Q: How does a minibinder grip a site where greasy side chains lie among lysines, so that it must cover hydrophobic surface while accommodating charge? The target is a DinB-like domain-containing protein from Owenweeksia hongkongensis.

Target sequence: MIRSEYLSDLRHTAREIRNDVQKEFYFLESEDLRRRPAPDKWSIIEVFAHINIFQAFYIKEISKALEAAPDMDADETHISWLGKQFIKSMKPSEEGVIAMKMPTFAKADPIKRAKKGIVINEKVVFSDFISDIEEMEDLIIKSYDKDITAVKVPTFLPFVKITIADALGFNMAHVERHILQAKNILE

Starting binder: GLSPQDRAEMEAFAKEVKKALVALLREQFPDVEDPVATYVSHMGDEDALNAFIAEHADDDDPDNEPLEILRALHNLLRFALGPNLQAFLKAP

Folding the sequences together gives this model.
């Protein structure tokens, strides 16, 4: 696949997400941000707190991997079989297709974190989200002249690694899914 | 039908995940002589697997991250290998 086209698509997605958040979530009152639709369902602000934990991990690990990535003039890349499965796991399953299930670990689960007394600051969560999406955009830009298949990135599964190309796509797919989840809570 | 490249990638992935799963089983069940064989014997029955975990590990801790990882690795292997999973885990 063409590396510049893949990265430009991810960059466009990041920009659209940032615009959507500013348009649809920034002006919500604290009550609307904190309300859980059900006792076992995340509130809007809890969804964003979860995104921030996930994205901060991948920003750190992708940034480290990019420091080690060789320069590459050829405008080509590849998404690994595993990368395709991770990305697909963030999308709605087709009928009759068994999708890979991605767990939400306790350290990233806002309900379990709230039971431990971890308090969410709404302004910090939104500020961190915007800072993190901008940092992800910068990592995408840094990838345009790199061999983004040559270096592995750790995942939340400590023994499972994917490429930089996979991790960029997976992080953006994860953010997209949770933004849709947050929009559905508004309805 | 996987492509030859996708099959090679899937097989390399399954091998790495098996190593991690085996290491976690040995760490989490130190009082079980062959925790891999025992785990594999329960794989076909989710209730039996949950009972084994409850008997031999601290499943009361809501933050038992090693058990969460073990379940996630199991699901990844099931997705990758399907009906071949049990035979794959039994192999040395």
């Amino acid at each position: 696949m063409i590396r510049s086209e893949y990265l430009s698509d991810l960059r466009h997605t990041a920009r659209e997400i940032r615009n959507d958040v500013q348009k649809e979530f920034y002006f919500l009152e604290s009550e609307d941000l904190r309300r859980r639709p059900a006792p076992d369902k995340w509130s809007i602000i809890e969804v964003f707190a979860h995104i921030n934990i996930f994205q901060a991990f991948y920003i750190k690990e992708i940034s480290k991997a990019l420091e080690a990535a060789p320069d590459m003039d050829a405008d080509e890349t590849h998404i690994s079989w595993l990368g395709k499965q991770f990305i697909k796991s963030m999308k709605p399953s087709e009928e009759g297709v068994i999708a890979m299930k991605m767990p939400t670990f306790a350290k990233a689960d806002p309900i379990k974190r709230a039971k431990k007394g971890i308090v969410i600051n709404e302004k910090v969560v939104f500020s961190d989200f915007i800072s993190d999406i901008e940092e992800m955009e910068d990592l995408i830009i840094k990838s345009y002249d790199k061999d983004i298949t040559a270096v592995k990135v750790p995942t939340f599964l400590p023994f499972v690694k994917i490429t930089i190309a996979d991790a960029l796509g997976f992080n953006m797919a994860h953010v997209e899914r949770h933004i849709l989840q947050a929009k559905n809570i508004l309805e | 039908g996987l492509s030859p490249q996708d099959r090679a990638e899937m097989e390399a992935f399954a091998k790495e995940v098996k190593k991690a799963l085996v290491a976690l089983l040995r760490e989490q069940f130190p009082d079980v002589e062959d925790p891999v064989a025992t785990y594999v014997s329960h794989m076909g029955d989710e209730d039996a697997l949950n009972a084994f975990i409850a008997e031999h590990a601290d499943d009361d801790d809501p933050d038992n991250e090693p058990l969460e990882i073990l379940r996630a690795l199991h699901n990844l292997l099931r997705f990758a290998l399907g009906p071949n999973l049990q035979a794959f885990l039994k192999a040395p």

A: It starts by laying helices 1 and 4 across the greasy surface, with acidic side chains meeting the lysines. Every structure here is predicted, and every verdict on binding is computed from those models, not measured.

Q: What do D6F and D63E do? Binder Asp6, in helix 1, touches target Trp81 and forms a salt bridge with Lys84; Asp63, in a binder loop, pairs with target Lys116.

A: The variant ranks far lower than the start. No reliable pose emerges, so contacts cannot explain the drop.

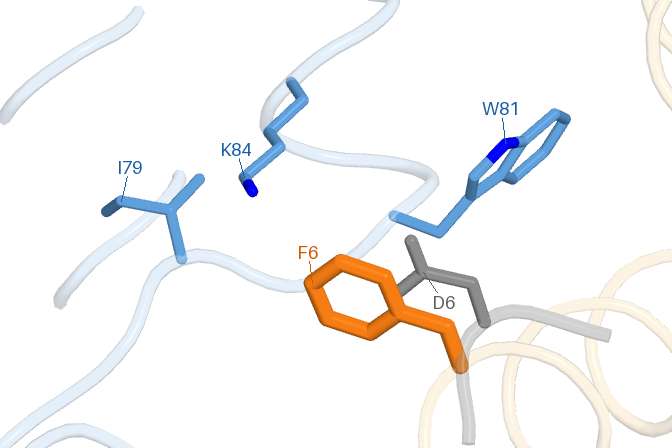
D6F beside target Ile79, Trp81 and Lys84, with the old side chain gray, the new one orange and target residues blue. Here and below, any dashes link polar atoms that lie close in one sampled model; some don't hold up in repeat predictions, and the text doesn't count them.

Q: And F13W with L24W, in helix 1? Phe13 lies against target Trp81, Leu82 and Val160, while Leu24 has no consistent partner.

A: This ranks higher and becomes the incumbent, the design to beat. Trp13 retains target Trp81 and Leu82, and Trp24 reaches Phe159, as do binder Leu21 and Leu73. Better burial of that ring plausibly helps, though neither mutation is isolated.

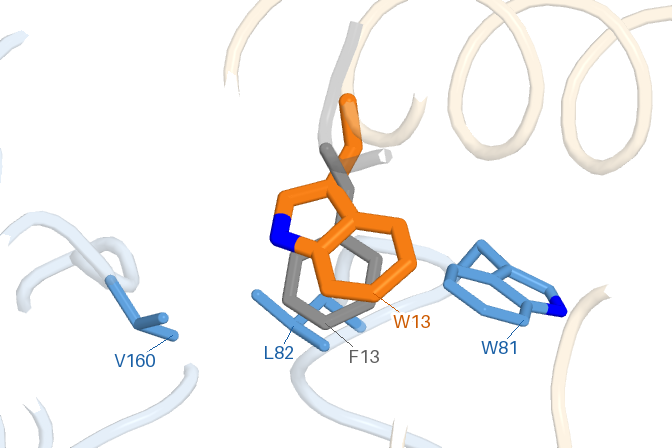
F13W with target Trp81, Leu82 and Val160.

Q: What about E65I and L76K, in helix 4? Glu65 pairs with target Lys107, and Leu76 rests on target Leu82 and Met100.

A: They rank lower. Ile65 meets target Pro158 and Phe159, Lys76 meets Met100 and Leu157, and binder Asp63 loses its salt bridge. A charge in such greasy surroundings is probably costly.

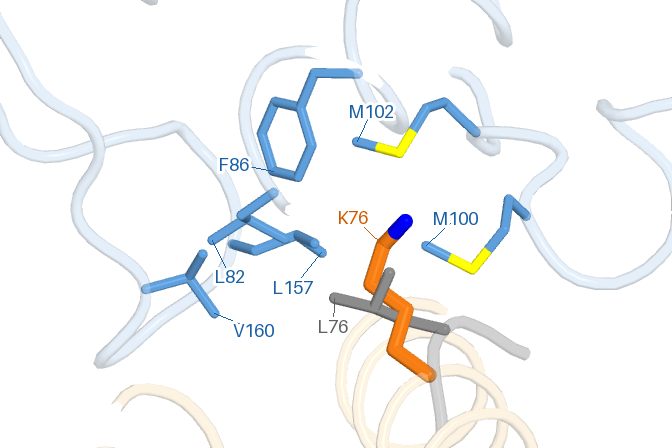
L76K among target Leu82, Met100, Leu157 and their neighbors.

Q: How do E9L and F79Q fare? Glu9, in helix 1, hydrogen-bonds to target His78 and the Trp81 backbone. Phe79, in helix 4, covers target Gln85, Ile98, Ala99 and Met100.

A: The pair ranks far lower. Leu9 finds no stable contact, Gln79 keeps only target Gln85 and Met100, and binder Gln5 and Asp6 lose polar links. Both lost hydrogen bonds and a missing ring could contribute.

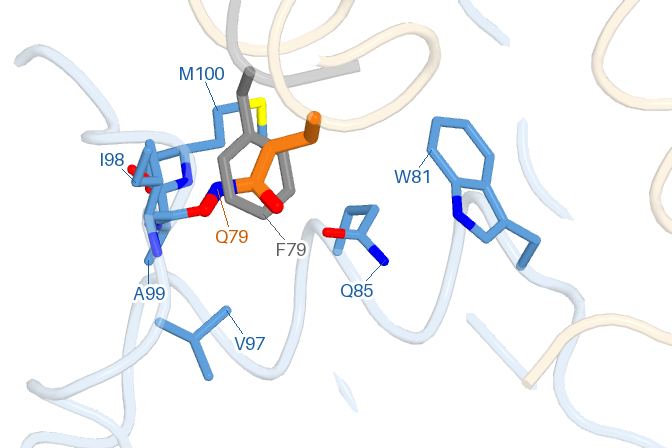
F79Q near target Gln85, Ile98, Ala99 and Met100.

Q: Take D63W with E65Y. The old acids pair with target Lys116 and Lys107, respectively.

A: Against the incumbent, it ranks lower. Trp63 leans on target Ala106 and Lys107, while Tyr65 only grazes Phe156 and Pro158. This packing apparently fails to replace what the acids provide.

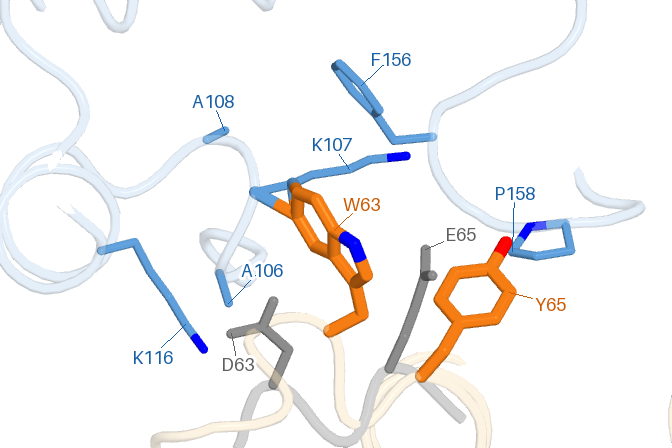
D63W and E65Y near target Ala106, Lys107, Lys116, Phe156 and Pro158.

Q: What of W24L and E68T? Trp24 touches target Phe159. Glu68, in helix 4, lies on target Phe105, hydrogen-bonds to the Ala106 backbone and pairs with Lys112.

A: That combination ranks lower. Binder positions 21, 24 and 73 all release target Phe159. Thr68 touches target Pro103 and Phe105 but lacks glutamate's reach and charge, so either mutation could be responsible.

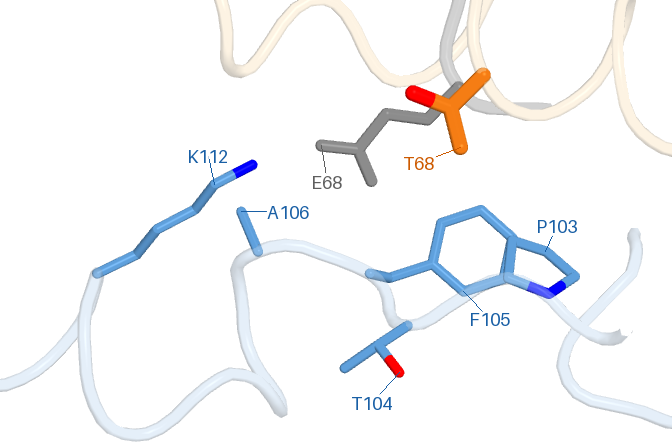
E68T with target Pro103, Phe105, Ala106 and Lys112.

Q: And E65S alone, replacing the partner of target Lys107?

A: It ranks about level, and the incumbent stays. Ser65 makes no lasting contact, suggesting that this salt bridge is dispensable, perhaps because water competes for both charges.

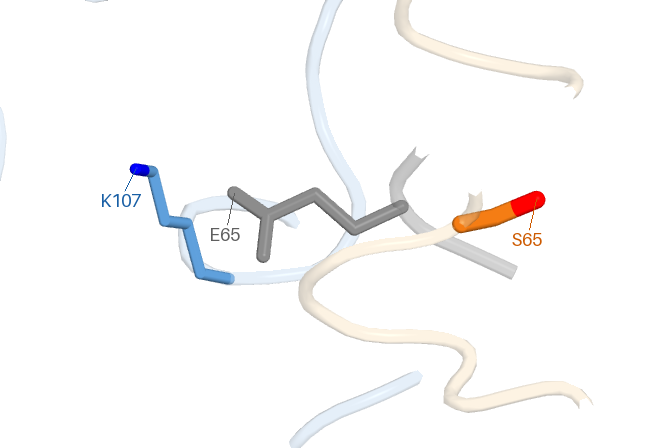
E65S beside target Lys107.

Q: How about A20I and I69Y? Ala20, in helix 1, touches target Phe159; Ile69, in helix 4, touches target Phe105 and Pro158.

A: Together they rank lower. Both keep their partners, but binder Leu21 and Leu73 lose target Phe159. The added bulk may prop the surfaces apart.

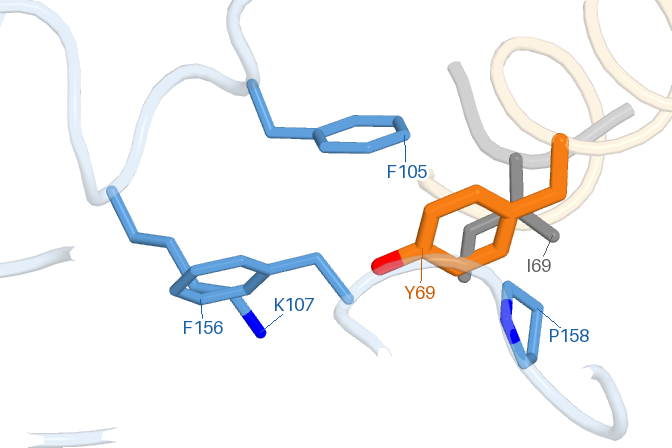
I69Y near target Phe105 and Pro158.

Q: What does V17I do? Val17, in helix 1, just brushes target Phe159.

A: It ranks higher and takes over as incumbent. Ile17 now sits against that ring, its extra carbon probably closing a gap. Binder Phe79 also gains target Lys88, although Leu21 loses Phe159.

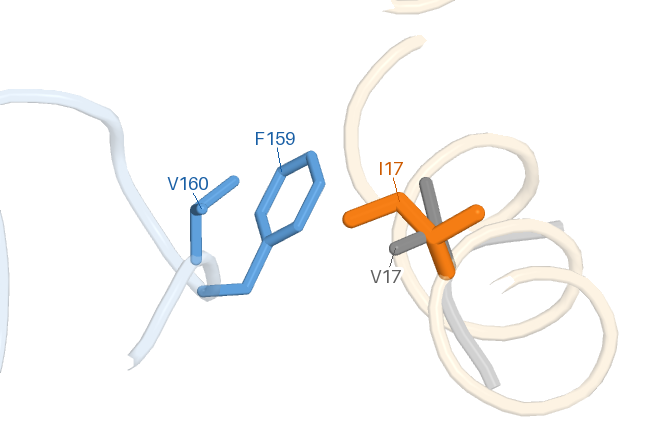
V17I with target Phe159 and Val160.

Q: And L76G? In this incumbent, Leu76 nestles among target Phe86, Met100 and Val160.

A: This mutation ranks far lower. Gly76 scarcely reaches target Met100, and binder Glu68, Leu73 and Phe79 each shed a contact. Glycine likely leaves a hydrophobic hollow empty and may loosen the helix.

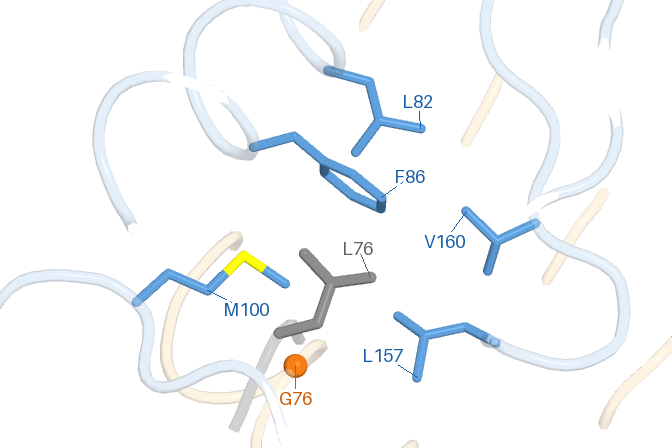
L76G amid target Phe86, Met100, Val160 and their neighbors.

Q: Consider Q5Y with D63W. Gln5, in helix 1, hydrogen-bonds to target His78; Asp63 touches target Ala106 and pairs with Lys116.

A: The result ranks far lower. Tyr5 touches the histidine without a hydrogen bond, and Trp63 spreads over target Ala106, Lys107, Arg113, Lys116 and Ile118. Broader contact seemingly cannot replace the lost polar pairings.

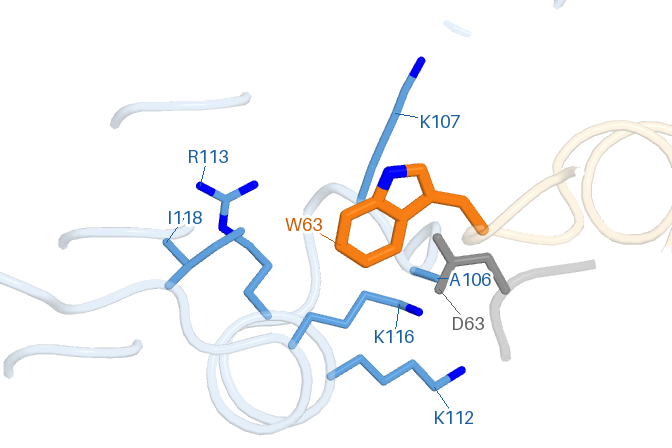
D63W near target Ala106, Lys107, Arg113, Lys116 and Ile118.

Q: What about E9Q and L76V? Glu9 bonds to target His78 and the Trp81 backbone, and Leu76 contacts target Phe86, Met100 and Val160.

A: These rank far lower. Gln9 keeps the backbone bond, but both it and binder Gln5 lose target His78. Val76 meets target Met100, Met102 and Leu157, missing Phe86 and Val160. Glutamate's charge, leucine's length, or both may matter.

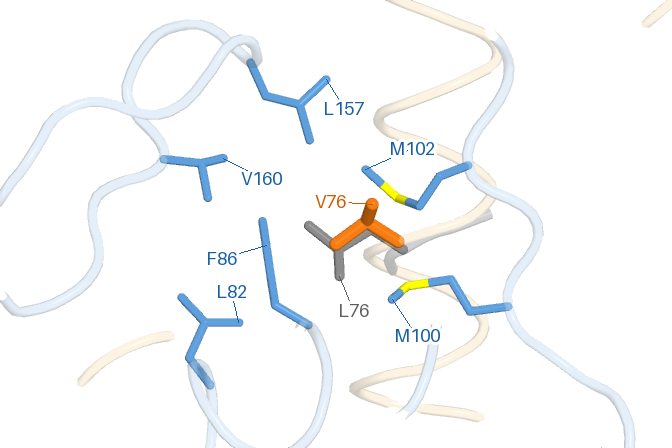
L76V among target Phe86, Met100, Met102, Leu157 and Val160.

Q: And E9R with F79M? Glu9 has those same hydrogen bonds, while Phe79 covers target Gln85, Lys88, Ala99 and Met100.

A: This variant ranks far lower. Arg9 has no regular partner, and binder Gln5 and Asp6 come off target His78 and Trp81. Met79 touches target Gln85, Ile98 and Ala99. Charge reversal plausibly unseats the start of helix 1, though the lost ring may also count.

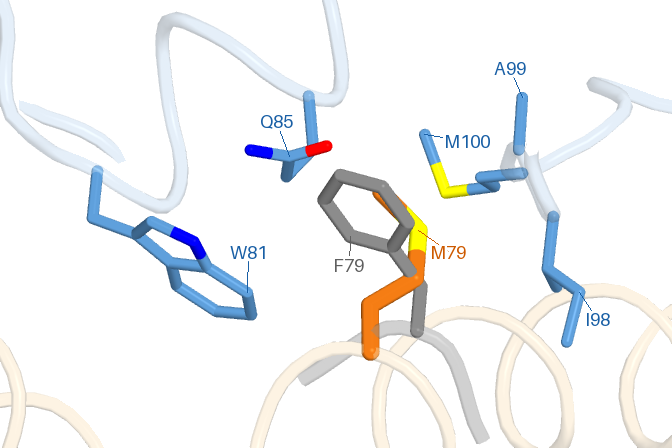
F79M near target Gln85, Ile98, Ala99 and Met100, with the old binder laid onto the new pose.

Q: How do Q5S and L76I compare? Gln5 bonds to target His78, and Leu76 sits by target Phe86, Met100 and Val160.

A: They rank lower. Ser5 falls out of contact, and Ile76 touches target Met100 and Leu157 but not Phe86 or Val160. Isoleucine matches leucine's size, so its branching near the backbone may be a factor.

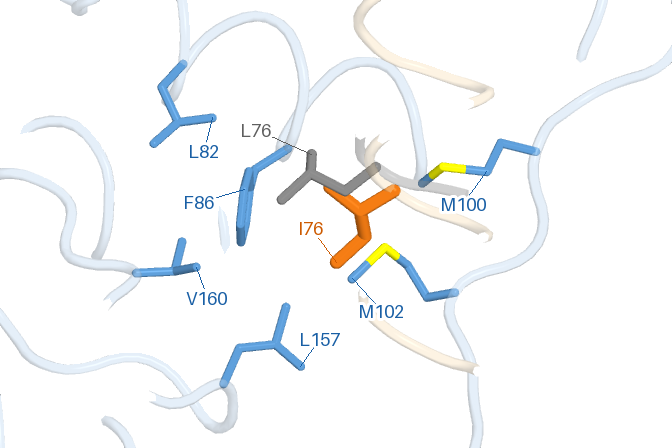
L76I among target Phe86, Met100, Leu157 and Val160.

Q: What of D31S and L73H? Asp31, in a loop, has no steady partner; Leu73, in helix 4, touches target Leu157 and Phe159.

A: The pair ranks higher and becomes the incumbent. Ser31 stays clear of the target. His73 keeps target Leu157 and hydrogen-bonds to the Pro158 backbone, while binder Leu21 regains Phe159. The new bond is a plausible cause, but is not isolated.

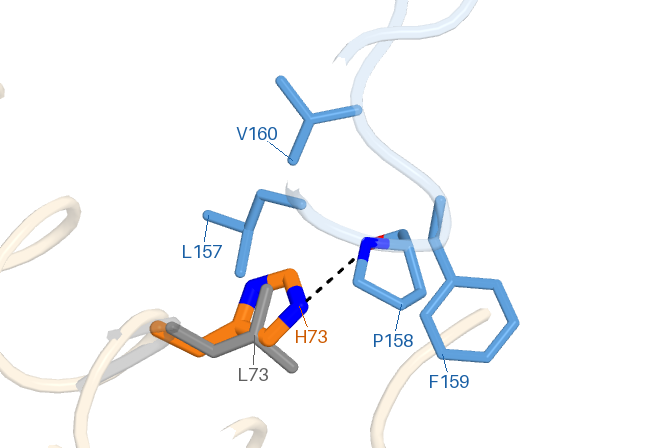
L73H with target Leu157, Pro158 and Phe159.

Q: Which design is best overall?

A: That one, carrying F13W, V17I, L24W, D31S and L73H. It ranks far higher than the start, with a confidently predicted interface.

Final binder: GLSPQDRAEMEAWAKEIKKALVAWLREQFPSVEDPVATYVSHMGDEDALNAFIAEHADDDDPDNEPLEILRAHHNLLRFALGPNLQAFLKAP

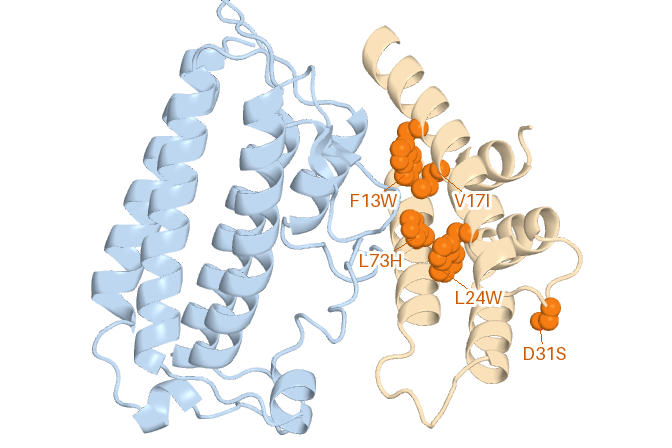
The final complex, target pale blue and binder pale orange, with side chains that differ from the start as orange spheres.

Q: So what does this target want from a binder?

A: The predictions favor fitted hydrophobic side chains: Trp13 on target Trp81 and Leu82; Ile17, a small Ala20 and Trp24 around target Phe159; Leu76 by target Phe86 and Met100; and an aromatic ring at binder position 79.

Around these, they favor polar partners: Gln5 and Glu9 for target His78, His73 for the target's Pro158 backbone, and acids at binder positions 6, 63 and 68 for target Lys84, Lys116 and Lys112. Binder position 65 tolerates serine.

They disfavor shrinking or charging binder position 76, replacing Glu9, enlarging positions 20 and 69 together, and trading polar pairings for aromatic bulk. The evidence is most direct for Ile17, Leu76 and position 65, since the rest comes from paired mutations.